Interviewer: The target is a Knr4/Smi1-like domain-containing protein from an unclassified Nostoc, possibly just one domain of it.

Its sequence is: MEFRKKFEMMTEKLQANRNVKIIKLAFNRQATEKELVMARNYANRELPTEVERFFREMNGFSMEWEHTIEAIKEDDDSDKGYINILPIQEIFRDWKNTTWFDTGDAEEYKGVLPMDFFIPEACAAFYQHPEQELQNTIYYHYFGEDLLNTRYTFLEYIDRLIEARGYFYWIHTLCNGFEENLTVEGFRRKMPLIFDDYNDHLFHPISAG

The starting antibody Fv is: VH: DVQLQESGPSLVKPSQTLSLTCSVTGDSVSGGLWSWIRKFPGNRLEYMGFVLYDDYTRYNPSLKSRISITRDTSKNQYYLDLNSVTTEDTATYYCANLGFGYWGQGTLVTVSA VL: DIVLTQSPATLSVTPGNSVSLSCRASQSVSYFLHWYQQKSHESPRLLIKYANRLLSGIPSRFSGSGSGTDFTLSINSVETEDFGMYFCQQRYDHYKTFGGGTKLEIK

Folding the sequences together gives this model.
């Protein structure tokens, strides 16, 4: 299990890190064939091979951690990391009343399929507007407001998620327009202080042109 | 169509808790994001915070120690509680949803002895 | 805190003329700048999101421009129904700060 092992290695490093306290950690079981069929039926197509392989190895994953470095502690979510990869059969369904509503300008939000539901107000998502093709890239959604195409694939997202350890709003580093946001500033300042193996090269938006 | 309506006292004494209700029709507070905003004399607007479909909240840091936003899905309502009010909390209070696309009509709350 | 400074505080205009309202941020908010209208005795109404995206149902005489720290709301050929308060708001951080407003009034 290639993906399962990568997550296990990440969590073992976190558990051994003196600057980190794990609050919550759960590895889900493998997805069943029935659960994969439910997702394909909703998408009305085969899912990308790497997506199905991931969920065959691990049908979700959740983790919450906080750093213990007093000098940079702010006593809020900016001290923490969150990962919440949902089971495949929970991702591929209608998200009415969570990510979209009958009101206002909600039409574009109908396509949001939360995948990494890292905090209640925001997610990394697959995107498939009803009766359209599933997109190959991961979107960032802040509920009722932001919907941004990161232009990264699922695998590229997962690789970056592991390196970021799910640090609070790390996905903003992948989005155009967030370069001067305090979440990105905080990420770039704190990550090298918390983690001695931090790799900065992965955390940038793909140029839109 | 979604409609929001604020209700509560128009007069509150200093040091008391200001409590307001937003009644929602045309949508359910069991889903979505439900906010409070206030407008001070002199037309300054202040975002106060929200409550979300799973009772998750996020508040303006300037109010964090005094504010609570809650919901009751059985009544299709959500609430503002603002503790330890002073005359500086005199404002028109609005409920709003979903990126501030829908607002209630607002209710004036005066804080005075 | 990000501070939004709107200017002018009051703008007097004869209907049919065009106006521009300014909003300046103390630090970059990228394109995360929104505009509201509030007429007398009404609740605020969202006009423009993300600096230049006009909401459905808002007249095309309204437009927005800018990015970073300097933003403009333009009204081409002001109509009598346009008089009222105009606010900018940033949603770049969780403070979601509003500007102090510009009053658009009949000359």
């Amino acid at each position: 299990m290639e993906f399962r092992k990568k997550f296990e290695m990440m969590t073992e490093k976190l558990q051994a890190n003196r600057n980190v306290k794990i609050i919550k950690l759960a590895f889900n079981r493998q997805a069943t064939e029935k659960e994969l069929v439910m997702a394909r039926n909703y998408a009305n197509r085969e899912l990308p091979t790497e997506v199905e392989r991931f969920f065959r190895e691990m049908n979700g994953f959740s983790m919450e951690w906080e750093h213990t470095i007093e000098a940079i502690k702010e006593d809020d979510d900016s001290d923490k990391g969150y990962i919440n990869i949902l089971p495949i059969q929970e991702i591929f369904r209608d998200w009415k009343n969570t990510t979209w509503f009958d009101t206002g300008d909600a039409e574009e939000y109908k396509g949001v399929l939360p995948m990494d539901f890292f905090i209640p107000e925001a997610c990394a998502a697959f995107y498939q507007h009803p009766e359209q093709e599933l997109q190959n890239t991961i979107y960032y959604h802040y509920f009722g407001e932001d919907l941004l195409n990161t232009r990264y694939t699922f695998l590229e997202y997962i690789d970056r998620l592991i390196e970021a350890r799910g640090y609070f709003y790390w996905i903003h580093t992948l989005c155009n327009g967030f370069e001067e946001n305090l979440t990105v500033e905080g990420f770039r300042r704190k990550m090298p202080l918390i983690f001695d193996d931090y790799n900065d090269h992965l955390f940038h938006p793909i140029s839109a042109g | 169509d979604v409609q929001l309506q604020e209700s509560g006292p128009s007069l509150v004494k200093p040091s008391q808790t200001l409590s307001l209700t937003c009644s929602v029709t045309g949508d359910s507070v069991s889903g979505g994001l439900w906010s409070w905003i206030r407008k001070f004399p002199g037309n300054r607007l202040e975002y106060m915070g929200f409550v979300l479909y799973d009772d998750y909240t996020r508040y303006n840091p300037s109010l964090k120690s005094r504010i609570s936003i809650t919901r009751d899905t059985s009544k299709n309502q959500y609430y503002l509680d603002l503790n330890s009010v002073t005359t500086e909390d005199t404002a028109t209070y609005y409920c709003a949803n979903l990126g501030f696309g829908y607002w209630g009509q607002g209710t004036l709350v005066t804080v005075s002895a | 805190d990000i501070v939004l400074t709107q200017s002018p505080a009051t703008l007097s205009v004869t209907p049919g003329n065009s106006v521009s309202l300014s909003c300046r941020a103390s630090q970059s908010v990228s394109y995360f700048l929104h505009w509201y209208q509030q007429k007398s005795h009404e609740s605020p109404r969202l006009l423009i999101k993300y600096a230049n995206r006009l909401l459905s149902g808002i007249p095309s005489r309204f437009s927005g421009s800018g990015s970073g720290t300097d933003f403009t709301l333009s009204i081409n050929s002001v109509e009598t129904e346009d008089f009222g308060m105009y606010f900018c708001q940033q949603r770049y951080d969780h403070y979601k700060t509003f500007g102090g407003g510009t009053k658009l009034e009949i000359k």

Numbering runs sequentially along the heavy chain (HC), light chain (LC) and target. What is the site like?

Designer: It is mostly loops and strands, and rich in acidic residues. The HC covers target F101, P120, E121 and F143, while the LC meets target D105, E108, E145, D146 and the loop from G177 to N181. Every structure and binding outcome here is computed rather than measured.

Interviewer: What happens with HC F100R?

Designer: It is predicted to be very harmful. This CDR-H3 phenylalanine only grazes target E145, and with arginine there is no reliable pose. The ring may support the antibody's own structure, a job a charged side chain would do poorly.

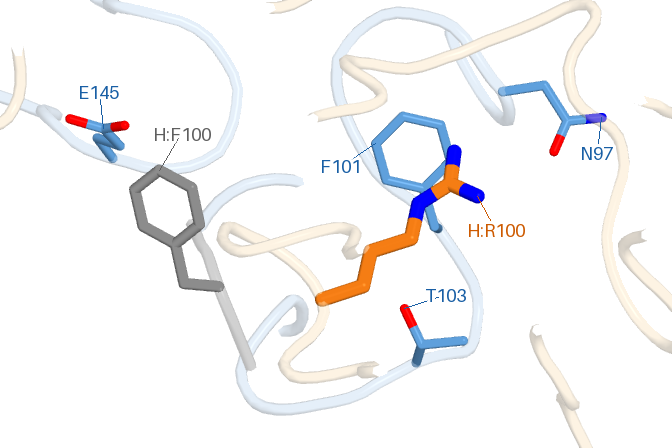
HC F100R overlaid on the parent's pose near target F101 and E145, with the old side chain gray, the new one orange and target residues blue. Throughout, dashed lines are the polar contacts of just the one model drawn; the description keeps to bonds found in a majority of the models.

Interviewer: How about HC Y56L with LC Y50N?

Designer: The pair is predicted to destabilize the complex severely. In the parent, HC Y56 rests against target P120 and E121, and LC Y50 hydrogen-bonds to target D146 and the backbone of E145 and D146. The variant has no dependable pose, and either shorter side chain could be responsible.

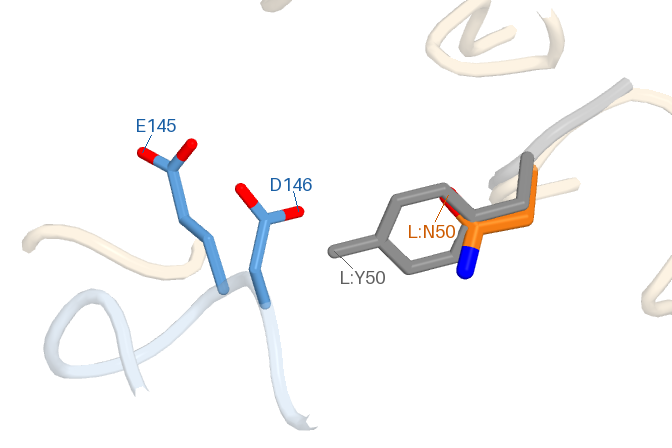
LC Y50N overlaid on the parent's pose, beside target E145 and D146.

Interviewer: And HC Y53Q with HC D54G?

Designer: That is a poorer predicted binder. In CDR-H2, Y53 packs against target T98 and F143 and hydrogen-bonds to the P120 backbone, whereas glutamine offers just a hydrogen bond to T98. HC position 54 has no stable contact either way, so I suspect the missing ring.

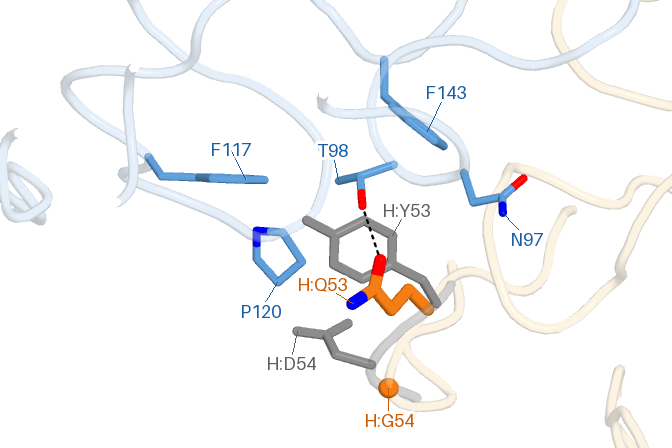
HC Y53Q and D54G, with target T98, P120 and F143.

Interviewer: What about HC G32S, HC Y56K and LC Y50S together?

Designer: They are predicted to be strongly harmful. HC S32 packs against target F101, which glycine only brushed, but HC K56 hardly reaches target P120 and LC S50 loses the tyrosine's hydrogen bonds. The pose moves and other HC contacts go, so the blame cannot be divided.

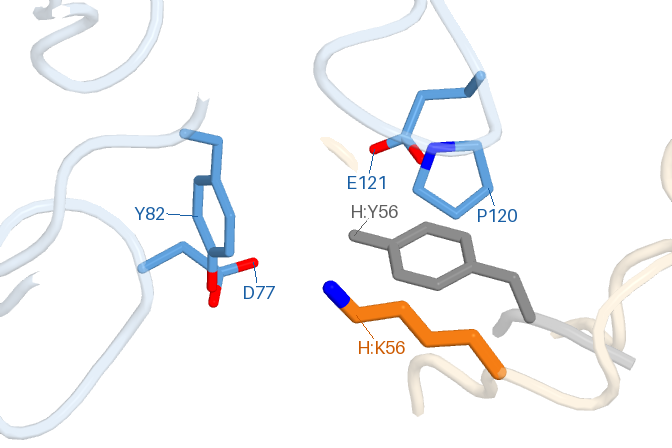
HC Y56K, with target D77, P120 and E121.

Interviewer: What does LC D93E do?

Designer: It is predicted to stabilize the complex, and the variant becomes the parent. This CDR-L3 aspartate has no lasting contact, while glutamate packs against target L182 and hydrogen-bonds to its backbone. The charge is the same, so the extra methylene probably supplies the reach.

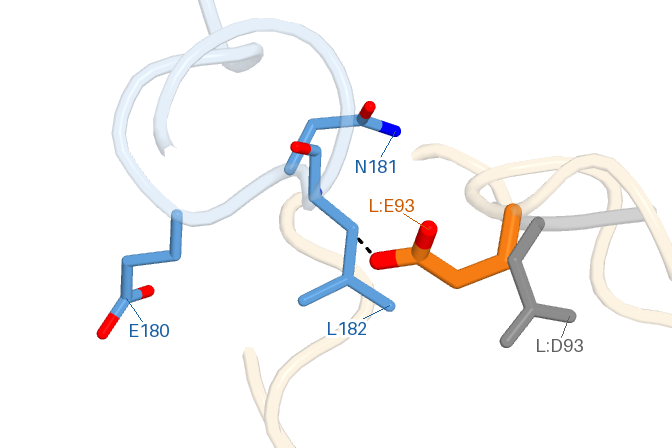
LC D93E, with target E180, N181 and L182.

Interviewer: What follows from LC N52D, L55E and Y92G?

Designer: The result is a far poorer predicted binder. LC Y92 packs along target G177, F178, E180 and N181 and makes several backbone hydrogen bonds, none of which glycine retains. That seems the likeliest cause, although the two new CDR-L2 carboxylates, which touch nothing steadily, also add negative charge against an acidic target.

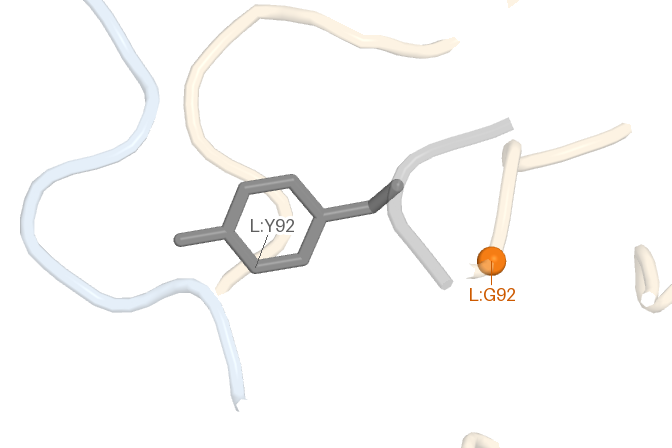
LC Y92G, with the parent overlaid on the variant's pose and no target residue near enough to draw.

Interviewer: How does HC G32F fare with LC K49Y?

Designer: Together they are predicted to be very harmful. In the parent, HC G32 makes a backbone-to-backbone hydrogen bond with target N97, and framework residue LC K49 forms a salt bridge to target D105 and a hydrogen bond to Y109. No trustworthy pose emerges, perhaps because a ring cannot fit where glycine approaches so closely.

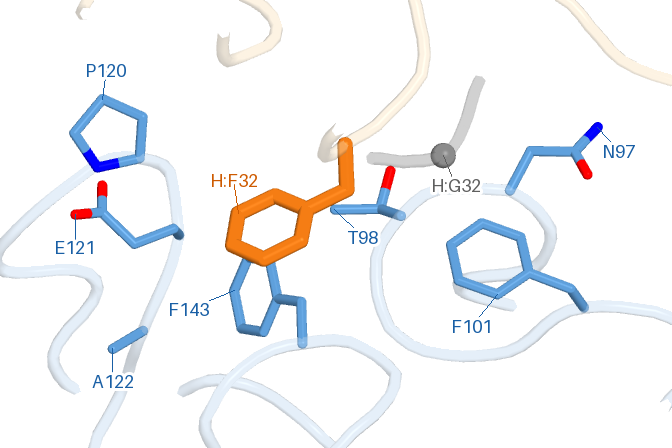
HC G32F overlaid on the parent's pose, among target N97, T98, F101 and F143.

Interviewer: Take HC F50W, HC L98I and LC L55A.

Designer: These are predicted to destabilize the complex greatly. HC W50 packs against target E121 as phenylalanine did, HC I98 gains packing on target F101 and G144, and LC position 55 stays out of contact. The pose shifts, but these contacts do not explain the loss.

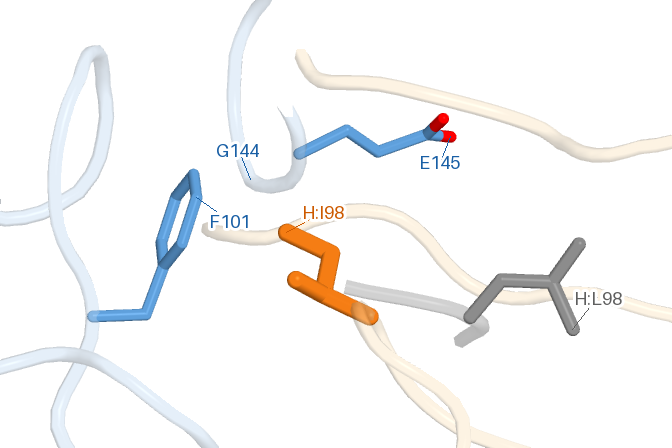
HC L98I, with target F101, G144 and E145.

Interviewer: And HC L33I with HC Y102R?

Designer: The combination is predicted to be harmless but no improvement, so the parent stays. HC I33 sits more firmly against target F143 than leucine did, while HC R102 gives up the tyrosine's packing on target T103. The links to target N97 and D105 also go, so gains and losses may cancel.

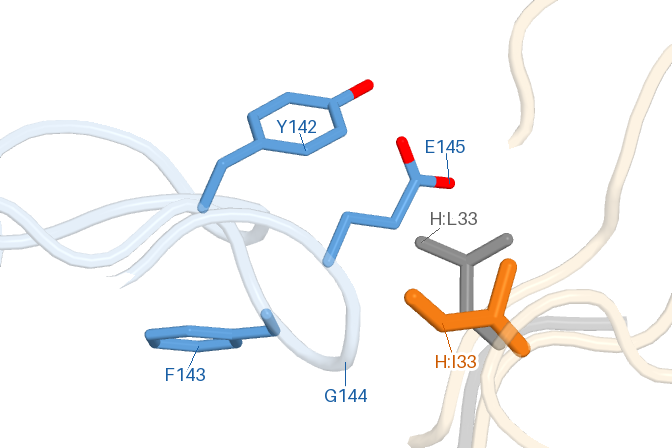
HC L33I, with target Y142, F143 and E145.

Interviewer: What about LC Y31F, R53M and Y92Q?

Designer: This variant is a poorer predicted binder. LC F31 trades a hydrogen bond to the target N176 backbone for packing, and neutral LC M53 loses the salt bridge to target E108. LC Q92 still hydrogen-bonds to target G177 and N181 but packs only on N181, suggesting that glutamine cannot cover the loop as a ring does.

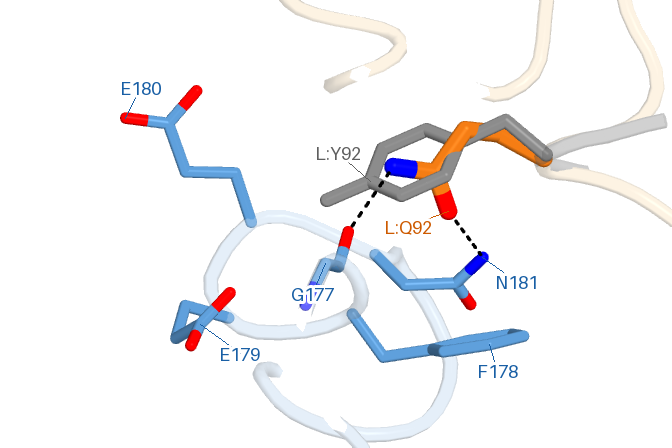
LC Y92Q beside the target loop from G177 to N181.

Interviewer: Suppose we take HC G31A, LC Y31R and LC Y92F.

Designer: That set is predicted to be harmful. HC A31 gains packing on target N97, but LC R31 loses the hydrogen bond to target N176. LC F92 keeps most of the tyrosine's packing with fewer hydrogen bonds to the target backbone. The hydroxyl may matter, though it is not tested alone.

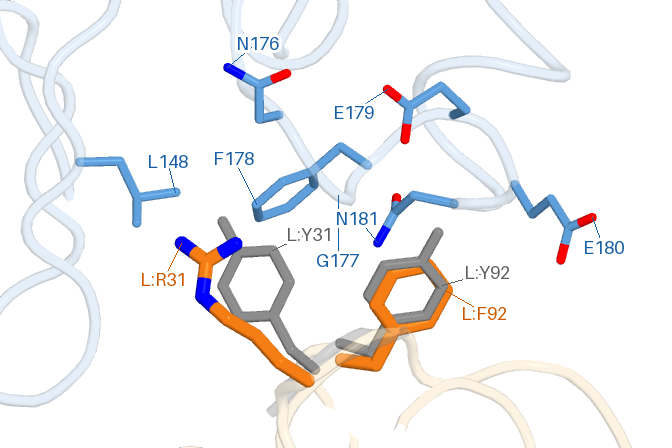
LC Y92F and Y31R, with target L148, N176, F178 and N181.

Interviewer: What comes of HC L52I with HC R58Y?

Designer: The prediction is a destabilized complex. HC I52 preserves the packing on target P120 and E121, but HC Y58 cannot replace arginine's salt bridges to target D77 and E121. Several CDR-L1 hydrogen bonds also disappear. This acidic patch probably prefers a positive partner.

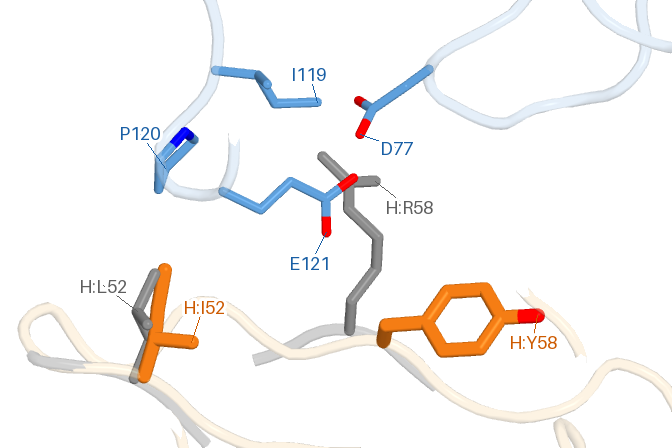
HC L52I and R58Y, with target D77, P120 and E121.

Interviewer: How about HC N97H with LC K49T?

Designer: They give a better predicted binder, and both carry into the new parent. The contacts do not say why. HC position 97, in CDR-H3, has no steady target contact before or after, and LC T49 loses lysine's bonds to target D105 and Y109. Neither substitution can be credited alone.

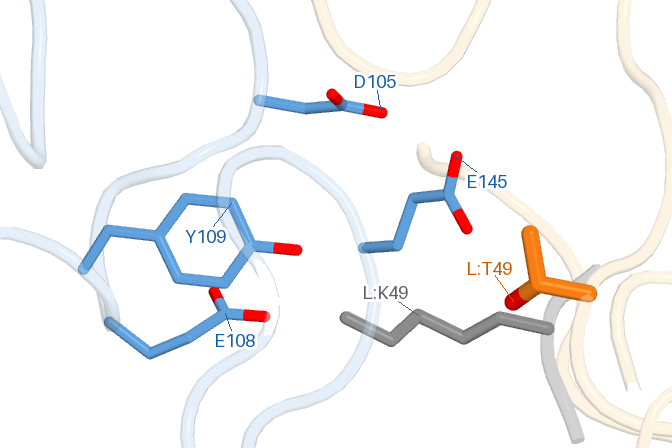
LC K49T, with target D105, E108 and Y109.

Interviewer: And HC L33Q with LC Y50K?

Designer: This pair is predicted to be harmful. HC Q33 only brushes target Y142 and E145, where leucine brushed F143. LC K50 hydrogen-bonds to target Y109 and the E145 backbone but drops the tyrosine's bonds to D146. CDR-H2 also loses contacts with target E121 and F143, which may outweigh gains elsewhere.

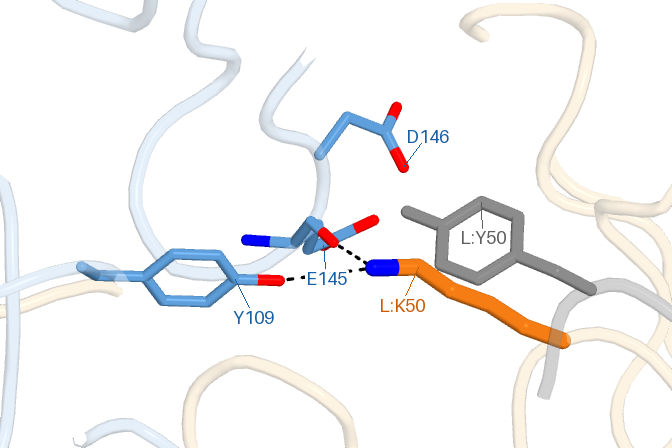
LC Y50K, with target Y109, E145 and D146.

Interviewer: What if HC L33Q and LC Y50K come with LC T49K?

Designer: Then they are predicted to be helpful, and all three enter the parent. The pose shifts, and LC K49 restores the salt bridge to target D105 that threonine lacked. LC K50 bonds to the target E145 backbone, as tyrosine did, and forms a salt bridge with D146, while HC Q33 hydrogen-bonds to target Y142. Only LC position 49 differs from the previous variant, so lysine there makes the difference in this setting, perhaps by seating the other two.

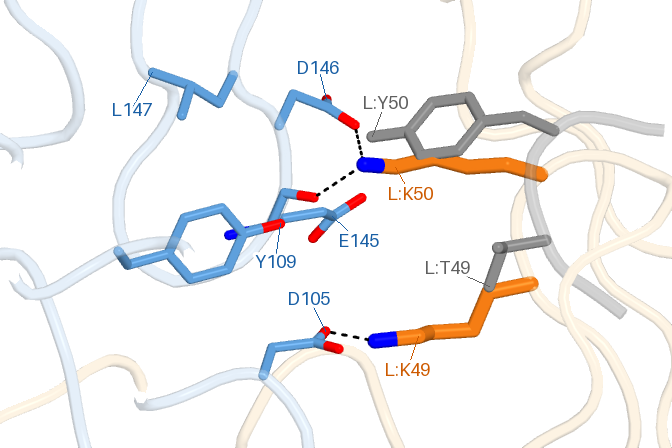
LC Y50K and T49K, with target D105, Y109, E145 and D146.

Interviewer: What is the effect of LC E93T?

Designer: Predicted binding is much poorer. Glutamate packs against target N181 and L182 and hydrogen-bonds to the L182 backbone, while threonine scarcely reaches L182. Some hydrogen bonds to target E180 and Y142 go too. Like aspartate, threonine seems too short.

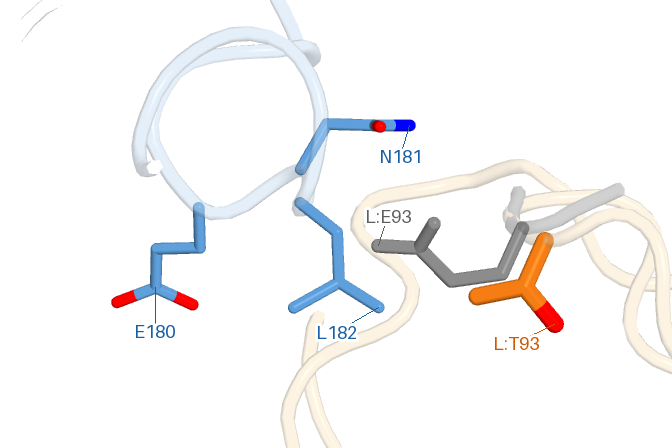
LC E93T, with target E180, N181 and L182.

Interviewer: And HC G32P with HC Y53E?

Designer: They are predicted to destabilize the complex badly. HC P32 packs against target F101 and F143, but glycine's backbone bond to target N97 is gone, and proline has no amide hydrogen to donate. HC E53 loses the tyrosine's hold on target T98 and P120. Either could be costly.

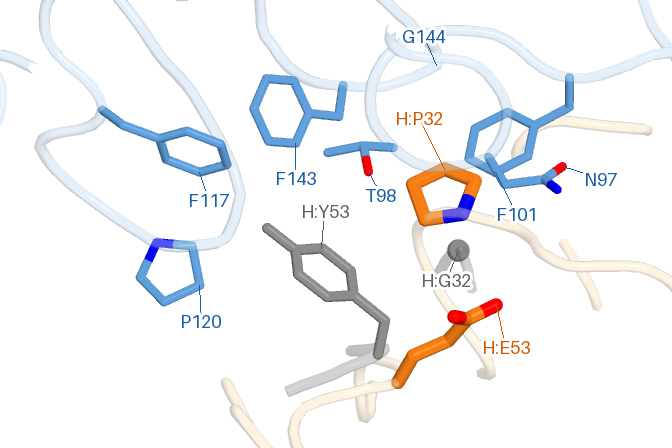
HC G32P and Y53E, with target N97, T98, F101, P120 and F143.

Interviewer: Which design comes out best overall?

Designer: The one carrying HC L33Q, HC N97H, LC Y50K and LC D93E, with LC K49 restored. It is a far better predicted binder than the start, and its interface is modelled with confidence.

Its sequence is: VH: DVQLQESGPSLVKPSQTLSLTCSVTGDSVSGGQWSWIRKFPGNRLEYMGFVLYDDYTRYNPSLKSRISITRDTSKNQYYLDLNSVTTEDTATYYCAHLGFGYWGQGTLVTVSA VL: DIVLTQSPATLSVTPGNSVSLSCRASQSVSYFLHWYQQKSHESPRLLIKKANRLLSGIPSRFSGSGSGTDFTLSINSVETEDFGMYFCQQRYEHYKTFGGGTKLEIK

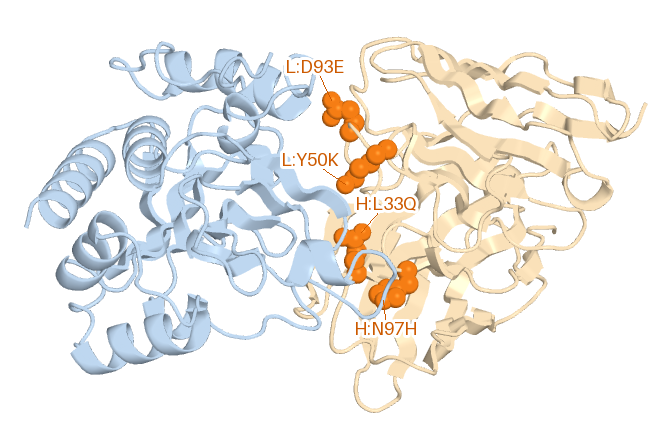
The final complex, with the target pale blue, the binder pale orange and side chains that differ from the start as orange spheres.

Interviewer: So what does this target want from a binder?

Designer: The predictions favor positive side chains placed to meet its carboxylates: HC R58 at target E121, and LC K49, K50, R53 and R91 at target D105, D146, E108 and E145, respectively. Placement matters, since LC K50 with HC Q33 pays off only alongside LC K49.

At the target loop from G177 to L182, they favor tyrosine at LC 92 and the reach of glutamate at LC 93. Around target T98 and P120 they favor tyrosines at HC 53 and 56, with glycine at HC 32 lying close against target N97.

The clearest things to avoid are arginine at HC 100 and a short side chain at LC 93. Replacing HC G32 or those three tyrosines also looks unfavorable, though that evidence comes only from combined substitutions.